An arginine on an exposed strand stood out at this site, because the starting binder held it through both its backbone and its charged side chain. The target was a nucleotide-binding protein of the UspA family, and the binder was a 76-residue miniprotein. Every structure and binding effect described here was computed, and none was measured.

Target sequence: MYSDVLMPTDGSRSANGALRHVIEIASQWDATLHVLYVVDTRLARSGPLLETLRDEGRRAVRDVEVAGTQAGLTVVTEVTEGTPHEVILDYASGHGVDMIVMGTHGRTGLDRVVIGSVAERVVRQSPVPVLTVRFREP

Starting binder: MKRLRGKLRVYRKETGEEVVELTLNMPADDPAFPSLIESLARFTVPEGFRVTKKKSKTYKVDGLEVVTHTYVIEKA

Predicted starting complex, target first:
């Protein structure tokens, strides 16, 4: 039984490709959906770029929140600054997350899923199950 | 300590298309692993489809055992 499911997102199609599956999973377990956007401080430390990334983060988590709430879920959103894999793992520990769900992009003609370095580090270090979802875009 | 990983692949029988591939990163000797794989398979099958075949096979990849579950689905 899983009570808290974390979906980290960077607002990309790859990250959000897991959205349908995470909503289904959370609904089946009546779990709280945690949506986390990490503003990568290695990319922006201050000024207008940092504010742009914060605004993108707020929009990204709100889009997921709307979808999750329309499906009847309890949704918690957060935009946090830091190093993505560290923030994700710290969030999971601090909020009692039982599972992390991350989207990945499959490539035509290859047998392997191409995953980002953030997902790879989360998979290697996570104390809870990490579900990576590869889907094919129509 | 080696960790056994699980993978779930779902195919449509009519087309041979892969619907989804899920990789579950947890110890596969965890008592919850078999029921979690079954639950995930059920969650990923679209409405109006049913599972007509289930197969599992264990592979070694770089010293790590990977259990792959393959579900074939067709329109009900």
């Amino acid at each position: 039984m899983y009570s808290d499911v974390l979906m980290p997102t960077d607002g990309s199609r790859s990250a959000n490709g897991a959205l349908r599956h995470v909503i289904e999973i959370a609904s089946q377990w009546d779990a709280t959906l945690h949506v986390l956007y990490v503003v990568d401080t290695r990319l922006a430390r201050s000024g207008p770029l940092l504010e742009t990334l914060r605004d993108e983060g707020r929009r990204a988590v709100r889009d997921v929140e709307v979808a999750g709430t329309q499906a009847g879920l309890t949704v918690v959103t957060e935009v946090t600054e830091g190093t993505p894999h560290e923030v994700i793992l710290d969030y999971a520990s601090g909020h009692g997350v039982d599972m992390i769900v991350m989207g990945t992009h499959g490539r035509t003609g290859l047998d392997r899923v191409v995953i980002g370095s953030v997902a790879e580090r989360v998979v290697r270090q996570s104390p809870v199950p990490v579900l990576t979802v590869r889907f094919r875009e129509p | 300590m080696k960790r056994l990983r699980g993978k779930l692949r779902v195919y449509r029988k009519e087309t041979g298309e892969e619907v989804v591939e899920l990789t579950l990163n947890m110890p596969a000797d965890d008592p919850a692993f078999p029921s979690l794989i079954e639950s995930l398979a059920r969650f990923t099958v679209p409405e109006g489809f049913r599972v007509t075949k289930k197969k599992s096979k264990t592979y070694k990849v770089d010293g790590l055992e990977v259990v792959t579950h393959t579900y074939v689905i067709e329109k009900a």

That arginine was the target's R134. The binder's second strand ran alongside it, with E21, T23 and N25 making backbone hydrogen bonds to target R134, T132 and V130, respectively. The binder's helix covered the neighboring surface, where L36, L40 and F43 rested on a patch that included target I25, W29, M99 and L131. Each variant was built on the best design up to that point, which I call the working design, and compared with it.

N25M was predicted to bind far worse and was dropped. The binder's asparagine had packed against target V123 and V130 and hydrogen-bonded to the V130 backbone through both its main chain and its side chain. Methionine lacks that side-chain amide, which may have helped align the strands, but the variant could not be placed reliably enough to tell.

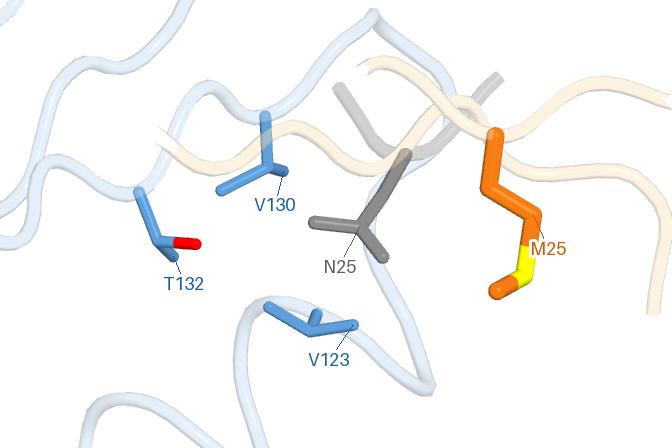
N25M near target V123, V130 and T132, with the variant laid onto the earlier pose, the old side chain in gray, the new one in orange and target residues in blue. In every panel, a dashed line is a polar contact in that particular model; some don't hold up in repeat predictions, and the text doesn't count them.

K7V scored above the starting binder and became the working design. Neither residue made a consistent contact with the target, so the interface did not explain the gain. Valine generally suits β-strands and may have steadied the binder's first strand.

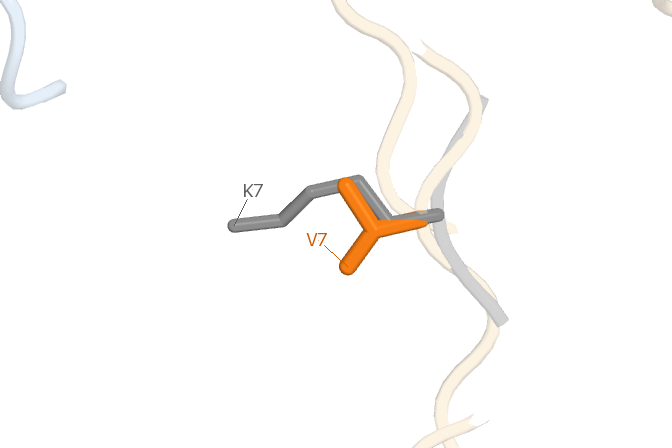
K7V, with no target residue close enough to be drawn.

E18K/L36I scored about level with the working design and was not kept. In the binder's loop, a salt bridge to target R134 gave way to two positive charges sitting close together. On its helix, I36 still reached target Y2 but lost the leucine's packing on W29 and M99. The pose also shifted, bringing binder V20 against target F135 and P27 against target P127, and such new contacts may have offset the losses.

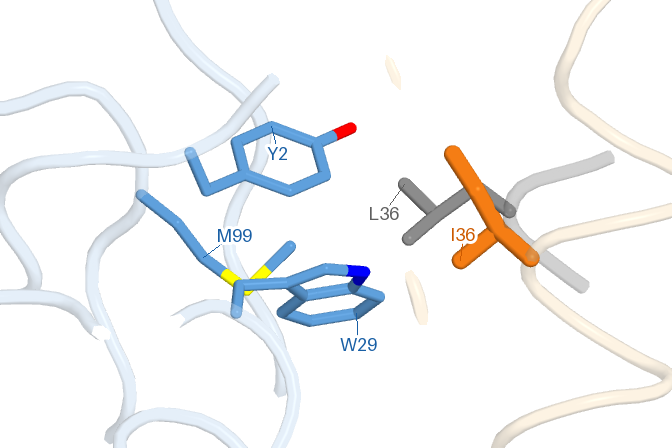
L36I with target Y2, W29 and M99.

T44S was computed to be roughly neutral and was left out. The binder's threonine had no dependable target contact in this working design, whereas serine hydrogen-bonded to target H21. That bond brought no evident advantage.

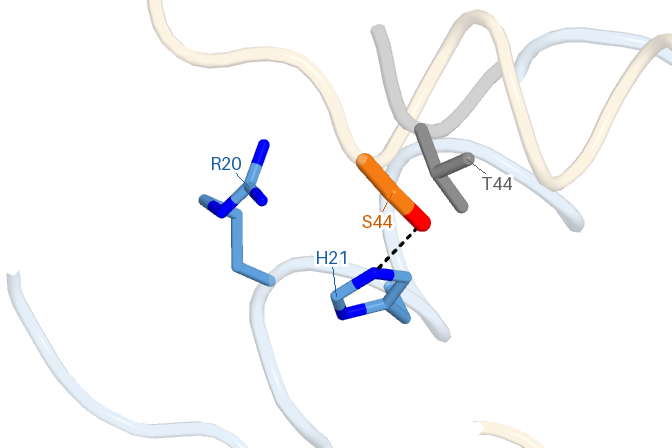
T44S with target R20 and H21.

E18Q/N25L/A32L was computed to be strongly unfavorable and was discarded. No trustworthy pose emerged. The mutations removed the charge that binder E18 had paired with target R134, enlarged an alanine that only grazed target Y2, and replaced the asparagine beside target V123 and V130. Both hydrophobic replacements of binder N25 had now accompanied a large drop, although here the other mutations could have contributed.

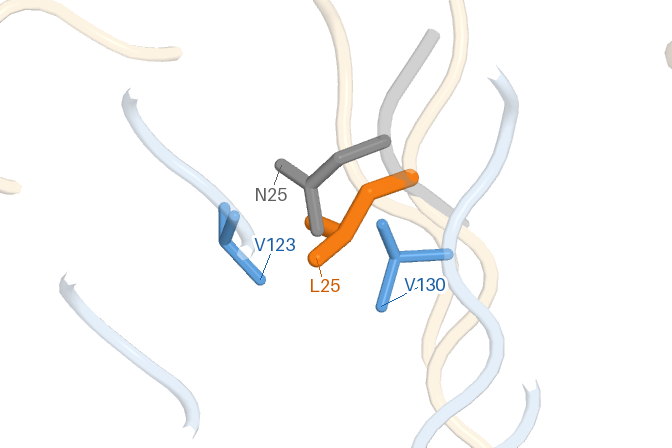
N25L with target V123 and V130.

E18Y/L40A scored far below the working design, again without a reliable pose, and was rejected. Tyrosine could not reproduce the salt bridge to target R134, and alanine was probably too short to cover target I25 and L131 as the binder's leucine had. Hollowing out this hydrophobic contact was a plausible cause, but L40A was never tested alone.

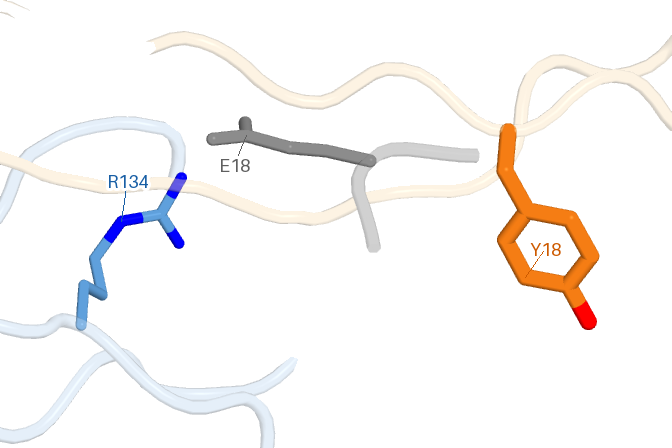
E18Y near target R134, with the variant laid onto the earlier pose.

V20E/F43S was predicted to bind better, and both mutations were carried forward. Binder V20 had simply packed on target H21. Glutamate kept that contact while adding a hydrogen bond to the histidine and a salt bridge to target R20. Binder F43 had lain across target I25, Q28 and W29, whereas serine sat against H21 and E24, hydrogen-bonding to H21 and, through a backbone contact, to R20. Binder P27 and A32 also settled onto target P129 and Y2. This charged and polar stretch of the target's helix apparently suited polar partners, though the gain belonged to the pair of mutations.

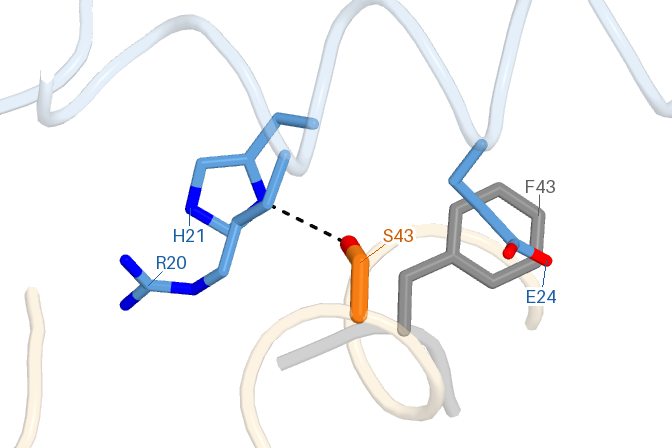
F43S with target R20, H21 and E24, with the old binder laid onto the new pose.

E18Q/V19L/E20S scored below the new working design and was set aside. Binder E18 had been bridging target R134 and R136, which glutamine only brushed, and L19 lost the valine's faint contact with R136. Serine at binder position 20 held neither target R20 nor H21, presumably being too short as well as uncharged. Two acids had been removed from a basic surface at once, so their effects could not be separated.

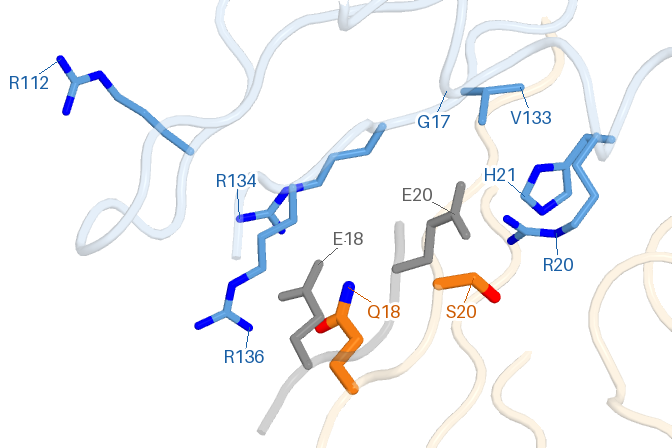
E20S and E18Q near target R20, H21, R134 and R136.

For Y11D/E21Y/S43Q, predicted binding was much worse, and the working design stayed as it was. Binder position 11 had no regular target contact with either residue. Y21 preserved the backbone pairing with target R134 and packed on it and on V113, but the salt bridge was gone. Q43 packed on target E24 without the serine's hydrogen bonds to R20 and H21. The added aromatic contact seemingly did not make up for the lost polar ones, and an aspartate in the binder's first strand may also have strained its fold.

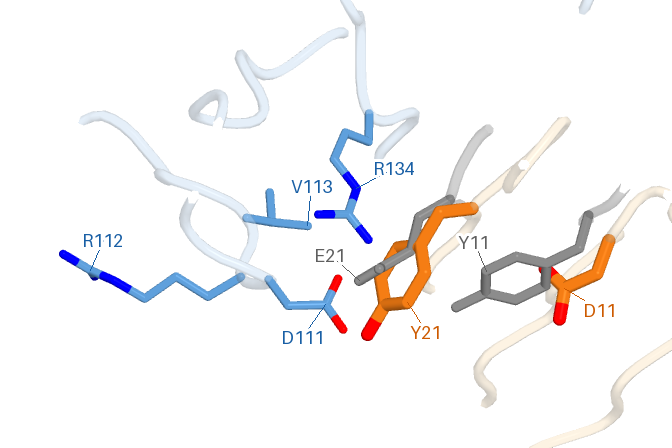
E21Y and Y11D near target D111, R112, V113 and R134.

E18K, on its own, was computed to be highly unfavorable and was not adopted. The binder's salt bridges from this position to target R134 and R136 vanished, and lysine found no lasting partner. Binder E21 also lost its salt bridge to R134. Repulsion from the arginines was a reasonable explanation, although the same mutation had been tolerated alongside L36I in an earlier design, where the pose shifted. Its cost evidently depended on context.

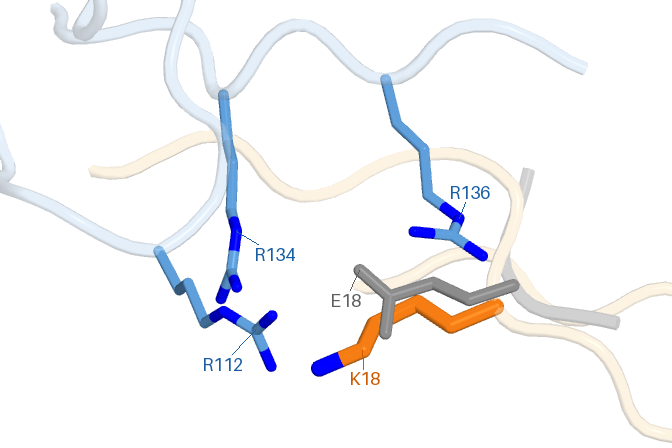
E18K near target R112, R134 and R136.

R9Q/D30E/R42H was predicted to bind worse and was passed over. Binder Q9 made only a glancing contact with target R107, while E30 retained the aspartate's hydrogen bond to target Y2 and added packing on P129. The clearest loss was on the binder's helix, where R42 had formed a salt bridge with target E24 and the shorter, mostly neutral histidine held nothing consistently. That loss may have mattered, but it was not isolated.

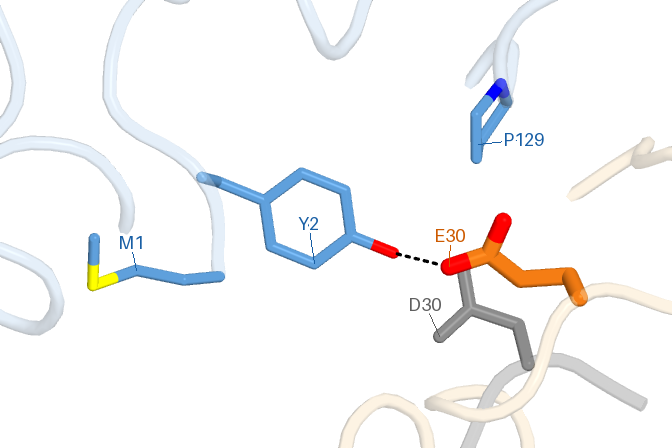
D30E with target M1, Y2 and P129.

E18R/E21W/L22F fell far below the working design in predicted binding and was dropped. Binder R18 made a backbone hydrogen bond with target R136 but brought a like charge next to it. W21 packed on target R134 while losing both the salt bridge and the backbone pairing. F22 added target L131 to the leucine's contacts with H21 and V133. As with tyrosine, an aromatic residue at binder position 21 came with a large drop, suggesting that extra packing was a poor trade for charge complementarity and strand pairing.

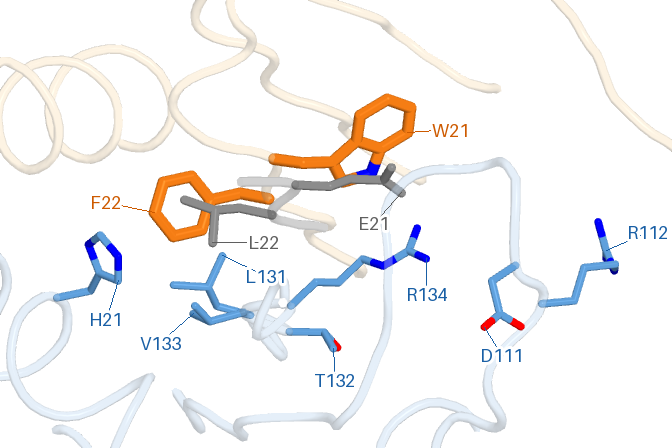
L22F and E21W near target H21, L131, T132, V133 and R134.

R3Y was computed to be unfavorable, so the arginine stayed. Binder R3 had only skimmed the target's loop at S126, P127 and V128, and tyrosine skimmed S126 alone. Such faint contacts gave little explanation for the drop.

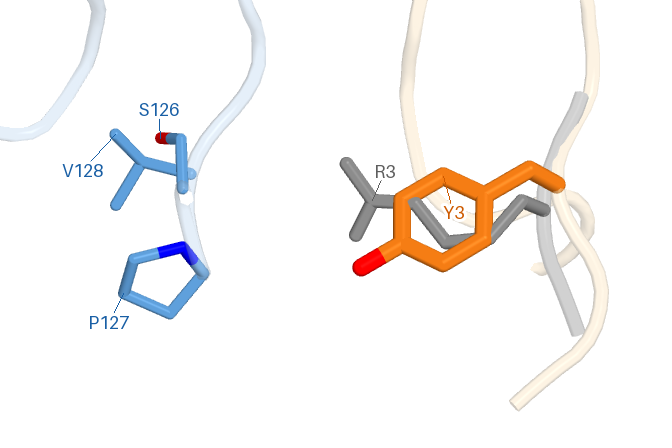
R3Y near target S126, P127 and V128.

S43A scored below the working design and was not retained. Alanine kept the packing on target E24 but lost the hydrogen bonds to R20 and H21. Elsewhere, binder R42 lost its salt bridge to target E24, and L36 came away from target I25. Since only a hydroxyl had been removed, this suggested that the serine helped seat the binder's helix and that small size was not enough.

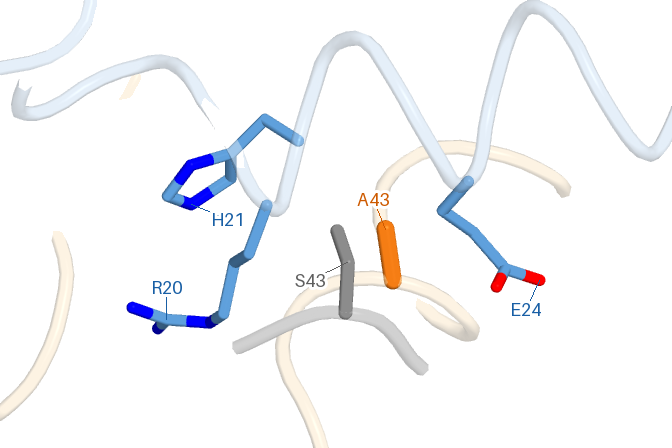
S43A with target R20, H21 and E24.

T44S, tried again on this newer background, was predicted to bind better and joined the working design. Threonine and serine both made only marginal contact with target H21, so the contacts did not account for the gain. The mutation had been neutral before V20E/F43S, which suggested that its value depended on its neighbors.

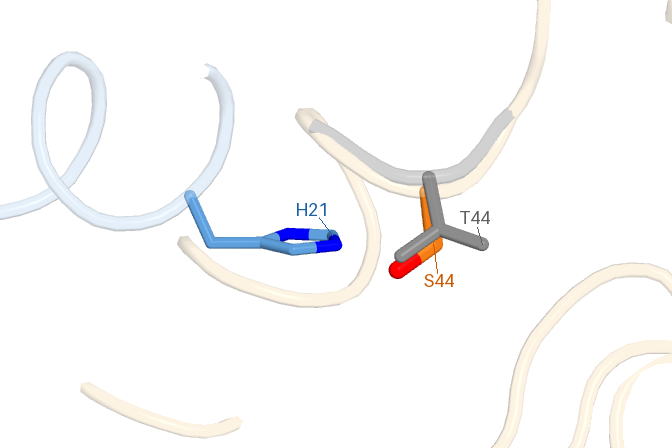
T44S near target H21.

E18M/T23I/S39A was computed to be favorable, and all three mutations were kept. Binder M18 gave up the salt bridges to target R134 and R136 and packed on F135. I23 maintained the backbone pairing with target T132, exchanging the threonine's additional hydrogen bond for packing on R134. A39 lost the serine's hydrogen bond to target Q28 and only grazed E24 and Q28.

Meanwhile, binder V19 paired its backbone with target E137, and binder R12 formed a salt bridge to the same residue. The longer strand pairing may have outweighed the lost polar contacts, though no single mutation could be credited. An acid at binder position 18 was therefore not indispensable.

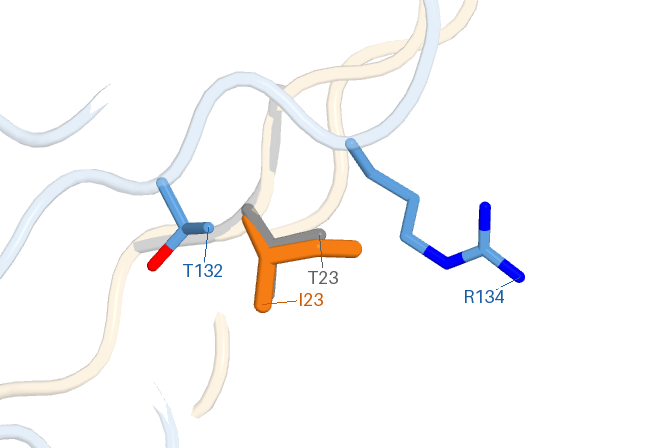
T23I with target T132 and R134.

D30E by itself scored below the working design and was rejected. The hydrogen bond to target Y2 survived, but at the other end of the interface, binder R12 and V19 lost their bonds to target E137, and M18 left F135. The longer side chain may have nudged the binder's position, although the local contacts did not show how.

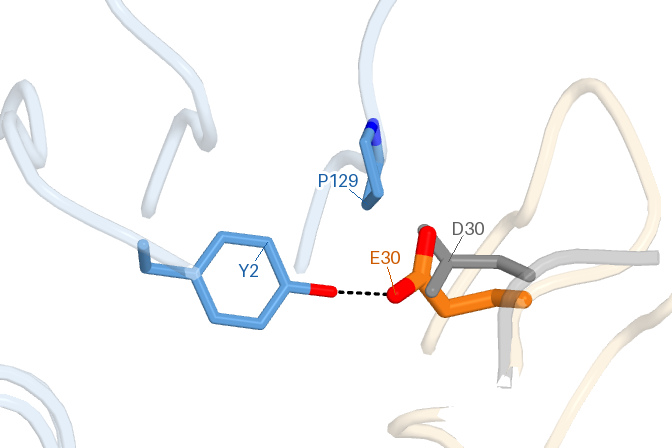
D30E with target Y2 and P129.

The best design overall thus carried K7V/E18M/V20E/T23I/S39A/F43S/T44S. It had a confidently modelled interface and was predicted to bind far better than the starting binder.

Final binder: MKRLRGVLRVYRKETGEMVEELILNMPADDPAFPSLIEALARSSVPEGFRVTKKKSKTYKVDGLEVVTHTYVIEKA

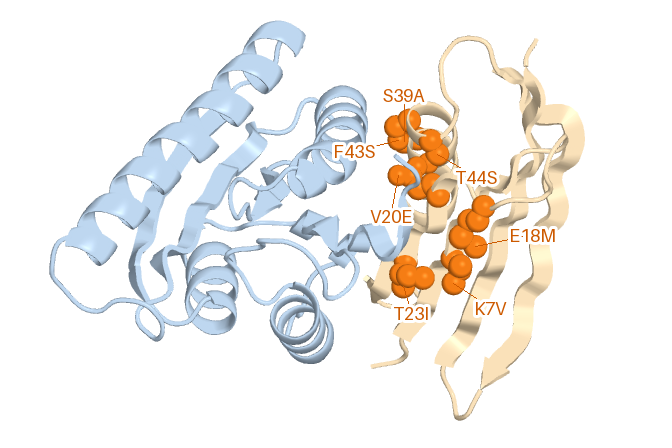
The whole final complex, with the target in pale blue, the binder in pale orange and the side chains that differ from the start as orange spheres.

For this target, the predictions favored a binder strand paired along target V130 to E137 through the backbones of binder V19, E21, I23 and N25. Asparagine was preferred at binder position 25 and glutamate at 21, with L22 and L24 covering target V133 and L131. Binder position 18 could use either an acid facing the arginines or, in the final combination, a methionine on target F135, with binder R12 reaching target E137.

Across the rest of the site, the favored designs kept binder L36 and L40 on the hydrophobic patch around target I25, W29, M99 and L131. They met the polar part of the target's helix with an acid at binder position 20 for R20 and H21, a serine at 43 for H21, and an arginine at 42 for E24. The single mutations argued against methionine at binder position 25, alanine at 43, tyrosine at 3, glutamate at 30 and, depending on the pose, lysine at 18. Aromatic residues at 21, alanine at 40, serine at 20 and histidine at 42 also looked worth avoiding, though that evidence came only from combined mutations.